# Reading nanobody edits against an OmpA family protein

The surface covered here is a helical face, with neighbouring strands and a loop, on an OmpA family protein from Varunaivibrio sulfuroxidans. The binder is a nanobody, and both chains are numbered sequentially, without an antibody numbering scheme. All structures and binding outcomes are computed, not measured.

Target sequence: MQVLFPPEQTKIPDDALNALGTLAQRMKGNDALRLQLLAYAGGADLNASKARRLSLSRALSVRSHLIQSGVRSTRIDVRALGDKSSKGDPNRVDITIVER

Starting nanobody: EVQLVESGGGVVQPGGSLRLSCAASGSTFSLYGMAWYRQAPGKQRELVALIDTGGGTNSADSVKGRFTISRVNAKDTVYLQMNSLRPEDTALYYCYMFRITRGGFTDYWGQGTLVTVSS

Predicted structure:
Amino acid sequence: MQVLFPPEQTKIPDDALNALGTLAQRMKGNDALRLQLLAYAGGADLNASKARRLSLSRALSVRSHLIQSGVRSTRIDVRALGDKSSKGDPNRVDITIVER
Amino acid sequence: EVQLVESGGGVVQPGGSLRLSCAASGSTFSLYGMAWYRQAPGKQRELVALIDTGGGTNSADSVKGRFTISRVNAKDTVYLQMNSLRPEDTALYYCYMFRITRGGFTDYWGQGTLVTVSS
């Protein structure tokens, strides 16, 4: 799933909260699952360092929300990829469910 | 043993200022990113500001222009300067220390320091 962010923002959009809650319930129901958060940021005024920091803030915001929703912190990995978006919206966090 | 100890919270009137401090021990501070989170009563905990190992910063939209995160590696300390405080800034403020390595994600939390903004 993806969480899309407005440019330069780190607050999780309200329209993503329901889907994140559903994801957290699935994680609590199956201890074999892990989450991988790949965060990106893009914009005309963002150099690589600023883009990485913004992407990190986004990943940490999503991670914190999932932890507060009952997902153990050790089950959530983070990669802050900044402006290294391969495809799609450059301002997003991609969430992948992985089996151990 | 890693410890994070916050201080500087208190009661302040709207429009006032506070400076939060967080002293770290038991780690090589310069290798870690630092952040402040806050949690208001009945609300989810939210990221307020982040400072990386090189001193670059990012702040939540709700506090941009009012809050400034800084660090002094020689003192193992991170700060949050909070200006133009509003009642909605009332929360328990947590110091957060983190590091992303190839082996995973390491983090530590402080106990929190209470900030109350009321007339």

Each mutant edits the running best, initially the starting nanobody, and is compared with it. Edited residues always belong to the binder.

## 1. Positions 50 and 107

Problem: Leu50 in CDR2 lies against target Leu56, and Asp107 in CDR3 forms a salt bridge with target Arg63. Suppose we change leucine 50 to tyrosine and aspartate 107 to glutamate. What happens to predicted binding?

Solution: It increases, making this the running best. Tyr50 meets both target Arg53 and Leu56, while Glu107 keeps the bridge and hydrogen-bonds to target Ser73. Longer reach at either position may outweigh the contacts that framework Tyr37 loses.

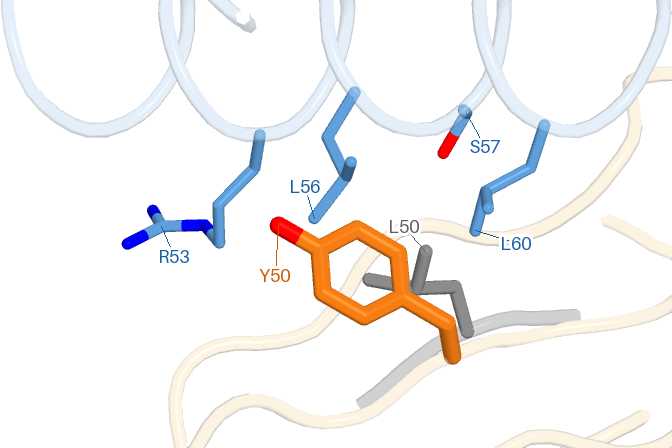
Leucine 50 to tyrosine, with the old side chain gray, the new one orange and target Arg53, Leu56, Ser57 and Leu60 blue. Each close-up shows one of several predicted models, with close polar atoms joined by dashes; the text counts only contacts that most of the models share.

## 2. Position 56

Problem: Gly56 in CDR2 only grazes target Arg53. With glycine 56 to aspartate, is predicted binding stronger or weaker?

Solution: Much weaker. Asp56 forms a salt bridge with Arg53, but binder Thr57 loses its backbone hydrogen bond to that arginine. The loop may depend on glycine's small size or backbone freedom.

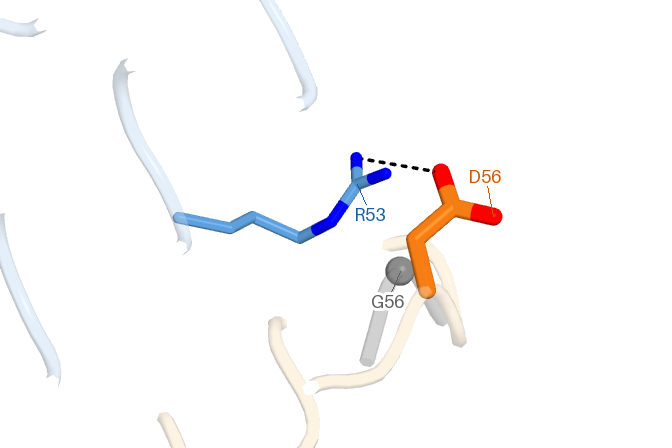
Glycine 56 to aspartate, beside target Arg53.

## 3. Positions 50 and 56

Problem: Tyr50 touches target Arg53 and Leu56, and Gly56 brushes Arg53. Is tyrosine 50 to serine, with glycine 56 to valine, predicted to strengthen or weaken binding?

Solution: To weaken it greatly, leaving no reliable docked arrangement. Serine offers little nonpolar surface and valine may strain the loop, so either could be responsible.

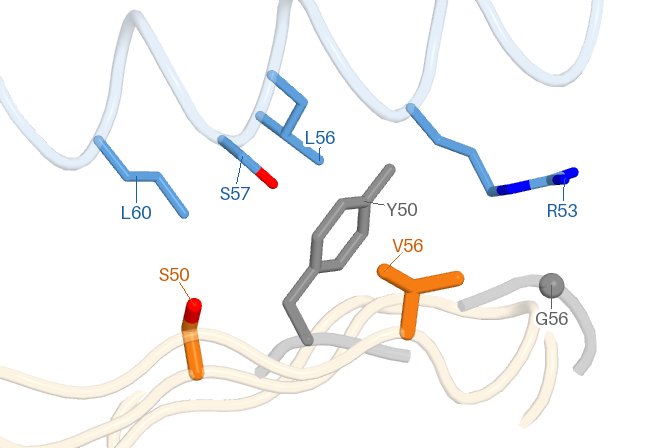
Tyrosine 50 to serine and glycine 56 to valine, near target Arg53, Leu56, Ser57 and Leu60.

## 4. Positions 50 and 105

Problem: Tyr50 rests on target Arg53 and Leu56, and Phe105 in CDR3 spans target Leu60, Arg63 and Val78. What does tyrosine 50 to isoleucine, with phenylalanine 105 to isoleucine, do to predicted binding?

Solution: It increases, and both edits join the running best. Ile50 keeps the same partners, Ile105 retains only Arg63, and Glu107 loses target Ser73. Compact side chains may seat better, but the contacts do not explain the gain.

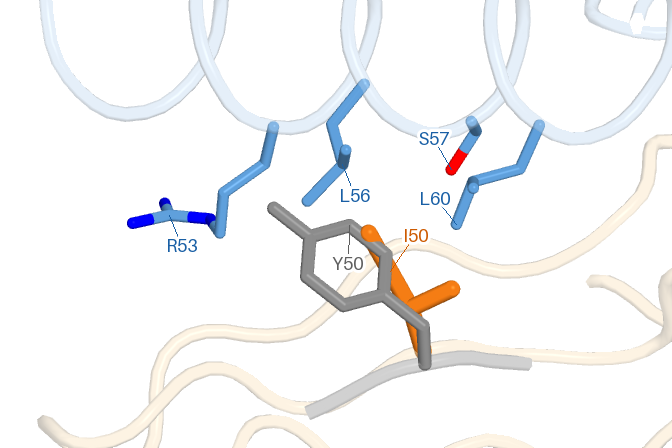
Tyrosine 50 to isoleucine, near target Arg53, Leu56, Ser57 and Leu60.

## 5. Positions 105 and 107

Problem: Ile105 leans on target Arg63, and Glu107 pairs with its charge. After isoleucine 105 to leucine and glutamate 107 to aspartate, is predicted binding stronger or weaker?

Solution: Much weaker. Both contacts survive and binder Tyr96 gains a hydrogen bond to Arg63, while framework Asp61 loses one to target Thr10. Altered branching or a shorter acid may shift the whole binder.

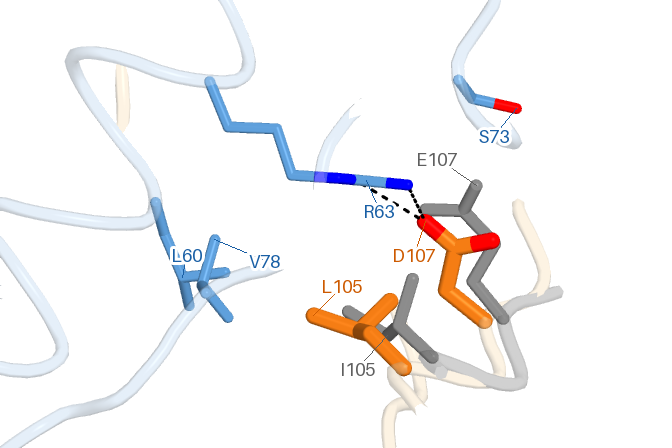
Isoleucine 105 to leucine and glutamate 107 to aspartate, near target Leu60, Arg63, Ser73 and Val78.

## 6. Position 105

Problem: Ile105 contacts target Arg63. Is isoleucine 105 to tyrosine predicted to strengthen or weaken binding?

Solution: To weaken it sharply. Tyr105 adds target Leu60, and hydrogen bonds appear nearby, so the contacts offer no explanation. A bulky ring may fit less well than isoleucine.

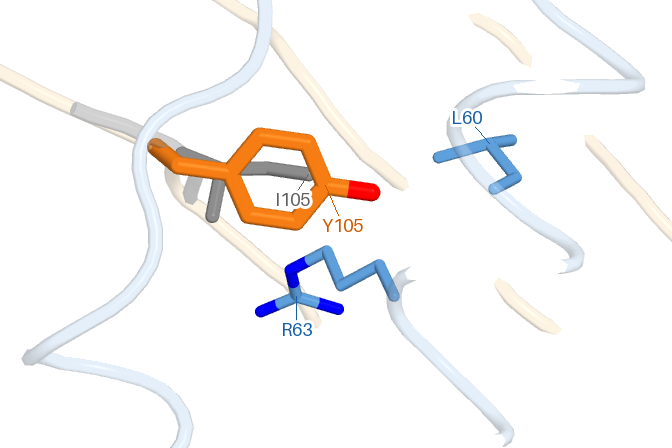
Isoleucine 105 to tyrosine, beside target Leu60 and Arg63.

## 7. Positions 58 and 107

Problem: Asn58 in CDR2 touches target Arg53 and Leu54 and hydrogen-bonds to target Ser57, while Glu107 bridges to target Arg63. What happens to predicted binding with asparagine 58 to isoleucine and glutamate 107 to phenylalanine?

Solution: It falls steeply, and the binder's placement becomes uncertain. Losing the acid opposite Arg63 is a plausible cause, though the edits are not separated.

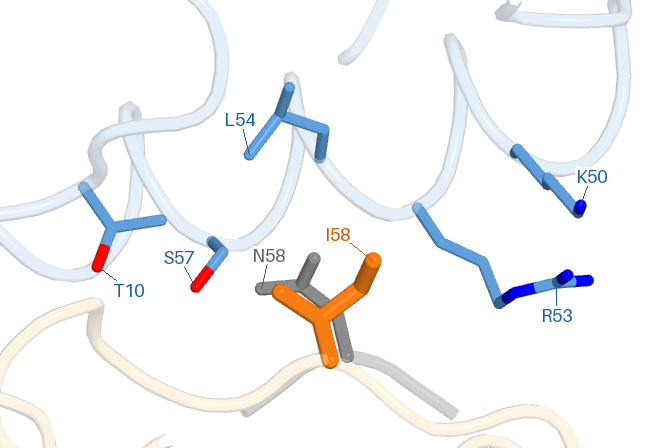
Asparagine 58 to isoleucine, near target Arg53, Leu54 and Ser57.

## 8. Positions 56 and 98

Problem: Gly56 skims target Arg53, and Phe98 in CDR3 sits against target Leu56. Does glycine 56 to proline, with phenylalanine 98 to histidine, leave predicted binding stronger or weaker?

Solution: Much weaker, with no dependable complex. Proline restricts the backbone and histidine brings polarity to a greasy patch, and either might be enough.

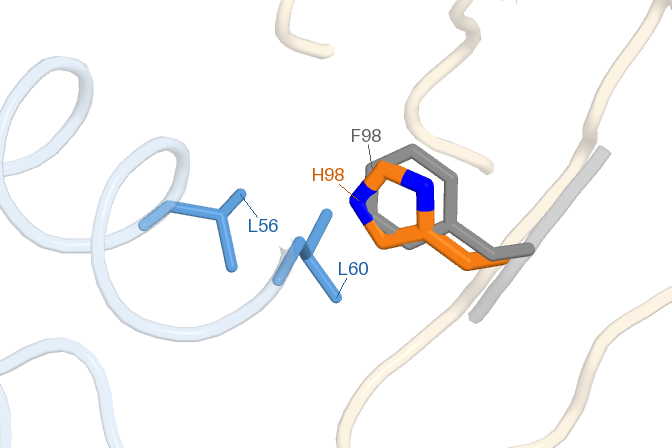
Phenylalanine 98 to histidine, beside target Leu56 and Leu60.

## 9. Positions 57 and 100

Problem: The backbone of Thr57 in CDR2 hydrogen-bonds to target Arg53, and Ile100 in CDR3 touches target Val78. Is threonine 57 to glutamate, with isoleucine 100 to proline, predicted to strengthen or weaken binding?

Solution: To weaken it greatly. Glu57 keeps the backbone bond, but Pro100 makes no lasting contact, and binder Gly103 now bonds to target Arg34. Proline may reshape CDR3, although glutamate could contribute.

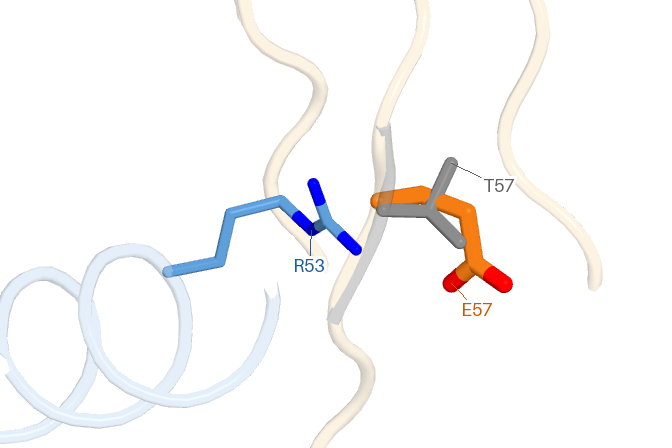
Threonine 57 to glutamate, beside target Arg53.

## 10. Position 56

Problem: Gly56 makes only faint contact with target Arg53. Suppose we change glycine 56 to leucine. What happens to predicted binding?

Solution: It drops steeply. The leucine settles against Arg53, and binder Ile50 trades that arginine for target Ser57. Despite gains in CDR3 contacts, a side chain here again seems to disturb the fit.

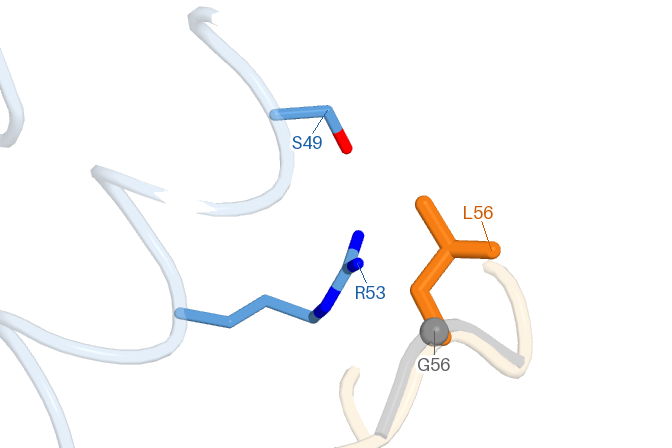
Glycine 56 to leucine, near target Ser49 and Arg53.

## 11. Position 50

Problem: Ile50 lies against target Arg53 and Leu56. With isoleucine 50 to leucine, is predicted binding stronger or weaker?

Solution: Neither; it is about equal, and Ile50 stays. Leu50 touches target Leu56 and Ser57, while binder Asp52 closes against Arg53. Either isomer apparently supplies enough nonpolar surface.

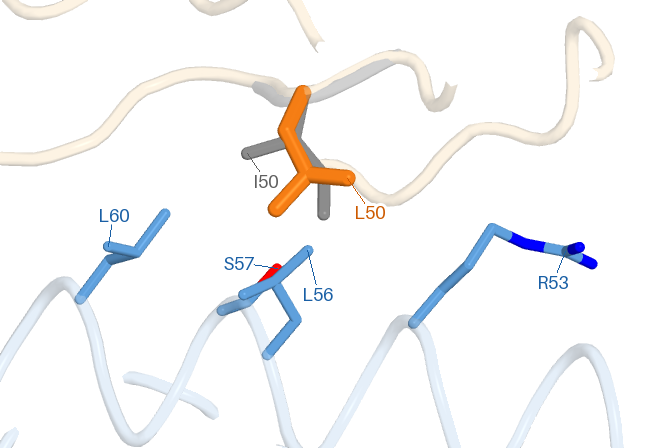
Isoleucine 50 to leucine, near target Arg53, Leu56, Ser57 and Leu60.

## 12. Positions 57 and 107

Problem: Thr57 holds target Arg53 through its backbone, and Glu107 pairs with target Arg63. Is threonine 57 to isoleucine, with glutamate 107 to tyrosine, predicted to strengthen or weaken binding?

Solution: To weaken it severely, with no trustworthy binding geometry. As in mutant 7, a ring replaces the acid, which casts suspicion on position 107 without clearing the other edit.

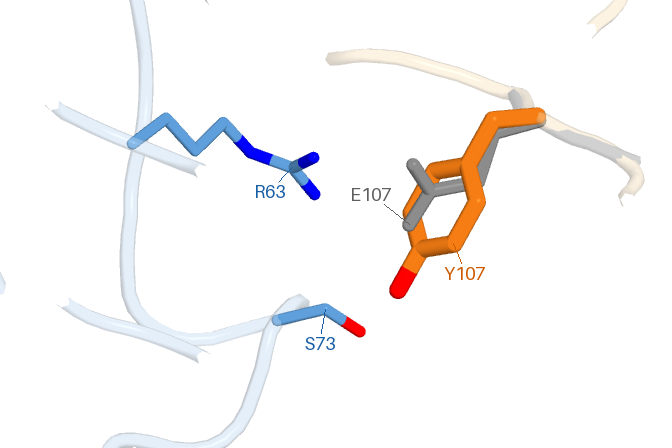
Glutamate 107 to tyrosine, laid onto the earlier design's pose near target Arg63 and Ser73.

## 13. Position 56

Problem: Gly56 sits at the edge of target Arg53. What does glycine 56 to tyrosine do to predicted binding?

Solution: It decreases greatly, and no convincing complex emerges. Acidic, aliphatic and aromatic replacements have each done badly alone, suggesting that the loop needs glycine itself.

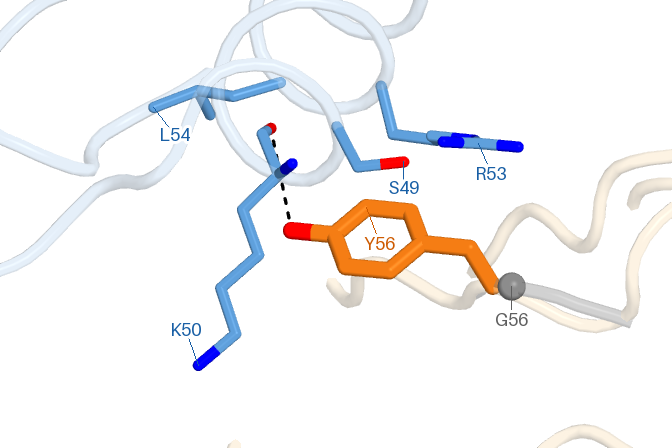
Glycine 56 to tyrosine, near target Ser49, Lys50, Arg53 and Leu54.

## 14. Positions 50 and 58

Problem: Ile50 touches target Arg53 and Leu56, and Asn58 meets target Arg53, Leu54 and Ser57. After isoleucine 50 to leucine and asparagine 58 to valine, is predicted binding stronger or weaker?

Solution: Neither; it is about equal, so the running best stands. Leu50 keeps target Leu56, Val58 keeps only Arg53, and binder Thr57 loses its backbone bond. Since leucine alone is neutral, the hydrogen bond from Asn58 to target Ser57 appears dispensable.

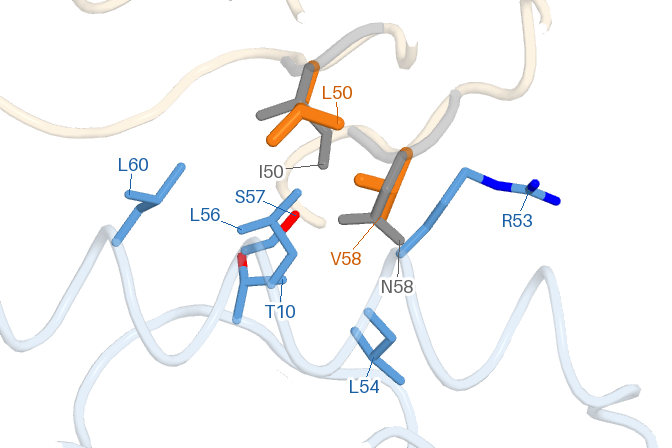
Asparagine 58 to valine and isoleucine 50 to leucine, near target Arg53, Leu54, Leu56 and Ser57.

## 15. Positions 58 and 96

Problem: Asn58 touches target Arg53 and Leu54 and bonds to target Ser57, while Tyr96 in CDR3 brushes target Leu60 and Arg63. Is asparagine 58 to glutamine, with tyrosine 96 to leucine, predicted to strengthen or weaken binding?

Solution: To weaken it. Gln58 loses only the Ser57 bond, and Leu96 has no stable contact. Because valine does without that bond, the missing tyrosine or glutamine's length seems a likelier cause.

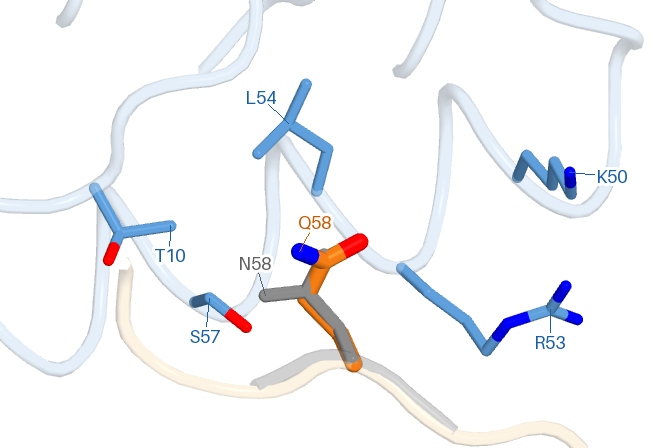
Asparagine 58 to glutamine, near target Arg53, Leu54 and Ser57.

## 16. Position 104

Problem: Gly104 in CDR3 just reaches target Asp77. Suppose we change glycine 104 to arginine. What happens to predicted binding?

Solution: It increases, and Arg104 joins the running best. It lies against Asp77 and forms a salt bridge, despite the like charge of target Arg34 nearby. Binder Gly103 gains a backbone-to-backbone hydrogen bond with target Val78, Ile105 reaches Val78 too, and Glu107 regains target Ser73. The bridge probably anchors CDR3 along the strand.

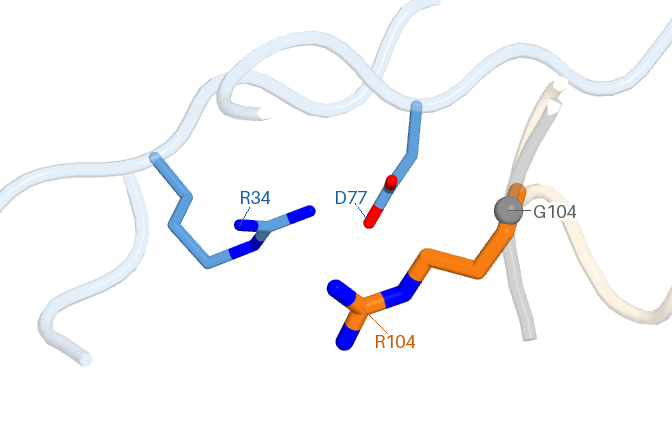
Glycine 104 to arginine, beside target Arg34 and Asp77.

## 17. Positions 103 and 107

Problem: Gly103 pairs with the backbone of target Val78, and Glu107 engages target Arg63 and Ser73. With glycine 103 to serine and glutamate 107 to glutamine, is predicted binding stronger or weaker?

Solution: Much weaker. Ser103 keeps the backbone bond and touches target Asp77, but Gln107 makes only a hydrogen bond to Arg63. The lost charge is the likelier cause, though serine may share the blame.

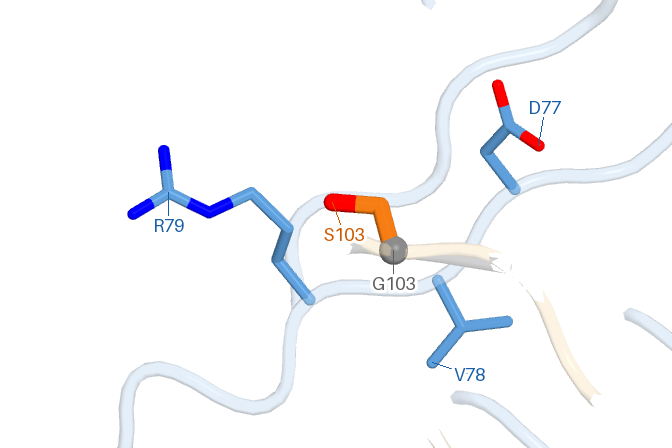
Glycine 103 to serine, near target Asp77, Val78 and Arg79.

## 18. Positions 57 and 103

Problem: Thr57 and Gly103 bond through their backbones to target Arg53 and Val78, respectively. Is threonine 57 to tryptophan, with glycine 103 to lysine, predicted to strengthen or weaken binding?

Solution: To weaken it. Lys103 keeps its bond and meets target Arg79, while Trp57 hardly contacts Arg53 and neighbouring binder residues lose contacts. Tryptophan may displace CDR2, or lysine may sit poorly beside another positive charge.

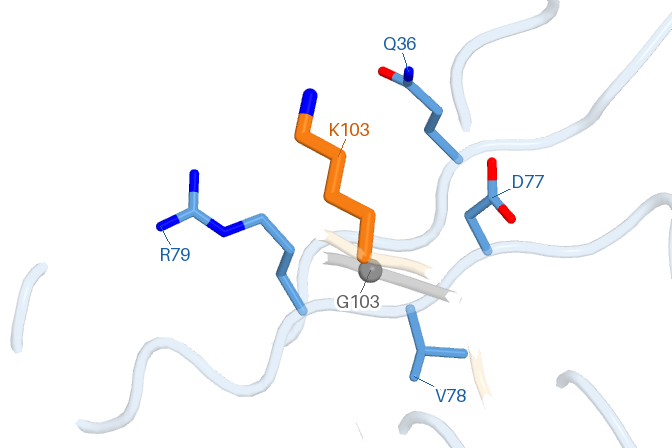
Glycine 103 to lysine, near target Gln36, Asp77, Val78 and Arg79.

## What this target wants

The best design is mutant 16, predicted to bind far better than the start. It carries Ile50, Arg104, Ile105 and Glu107.

Final nanobody: EVQLVESGGGVVQPGGSLRLSCAASGSTFSLYGMAWYRQAPGKQRELVAIIDTGGGTNSADSVKGRFTISRVNAKDTVYLQMNSLRPEDTALYYCYMFRITRGRITEYWGQGTLVTVSS

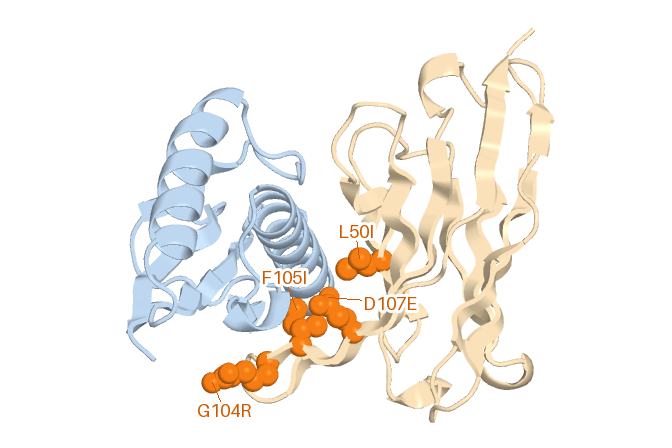
The final complex, with the target pale blue, the binder pale orange and side chains that differ from the start as orange spheres.

In CDR3, the predictions favor charge pairing: arginine at 104 facing target Asp77, and glutamate at 107 facing target Arg63, although 107 is never edited alone. Between them, isoleucine at 105 suits target Arg63 and Val78. Phe98 and Ile100 add nonpolar contact with target Leu56 and Val78, and Gly103 supplies a backbone bond.

In CDR2, they favor isoleucine or leucine at 50 against target Leu56, and glycine at 56. Asp52 and Thr57 hold target Arg53, while position 58 accepts asparagine or valine. Unedited framework residues complete the interface, with Gln44 and Arg45 at target His65 and Gln68, and Asp61 and Lys64 along the target loop from Glu8 to Lys11.

The predictions most clearly discourage replacing Gly56 or placing tyrosine at 105. Paired edits also caution against removing the charge at 107 or replacing Tyr96, Thr57, Phe98, Ile100 or Gly103. An added contact is not enough by itself, since several mutants gain one and are still predicted to bind far more weakly.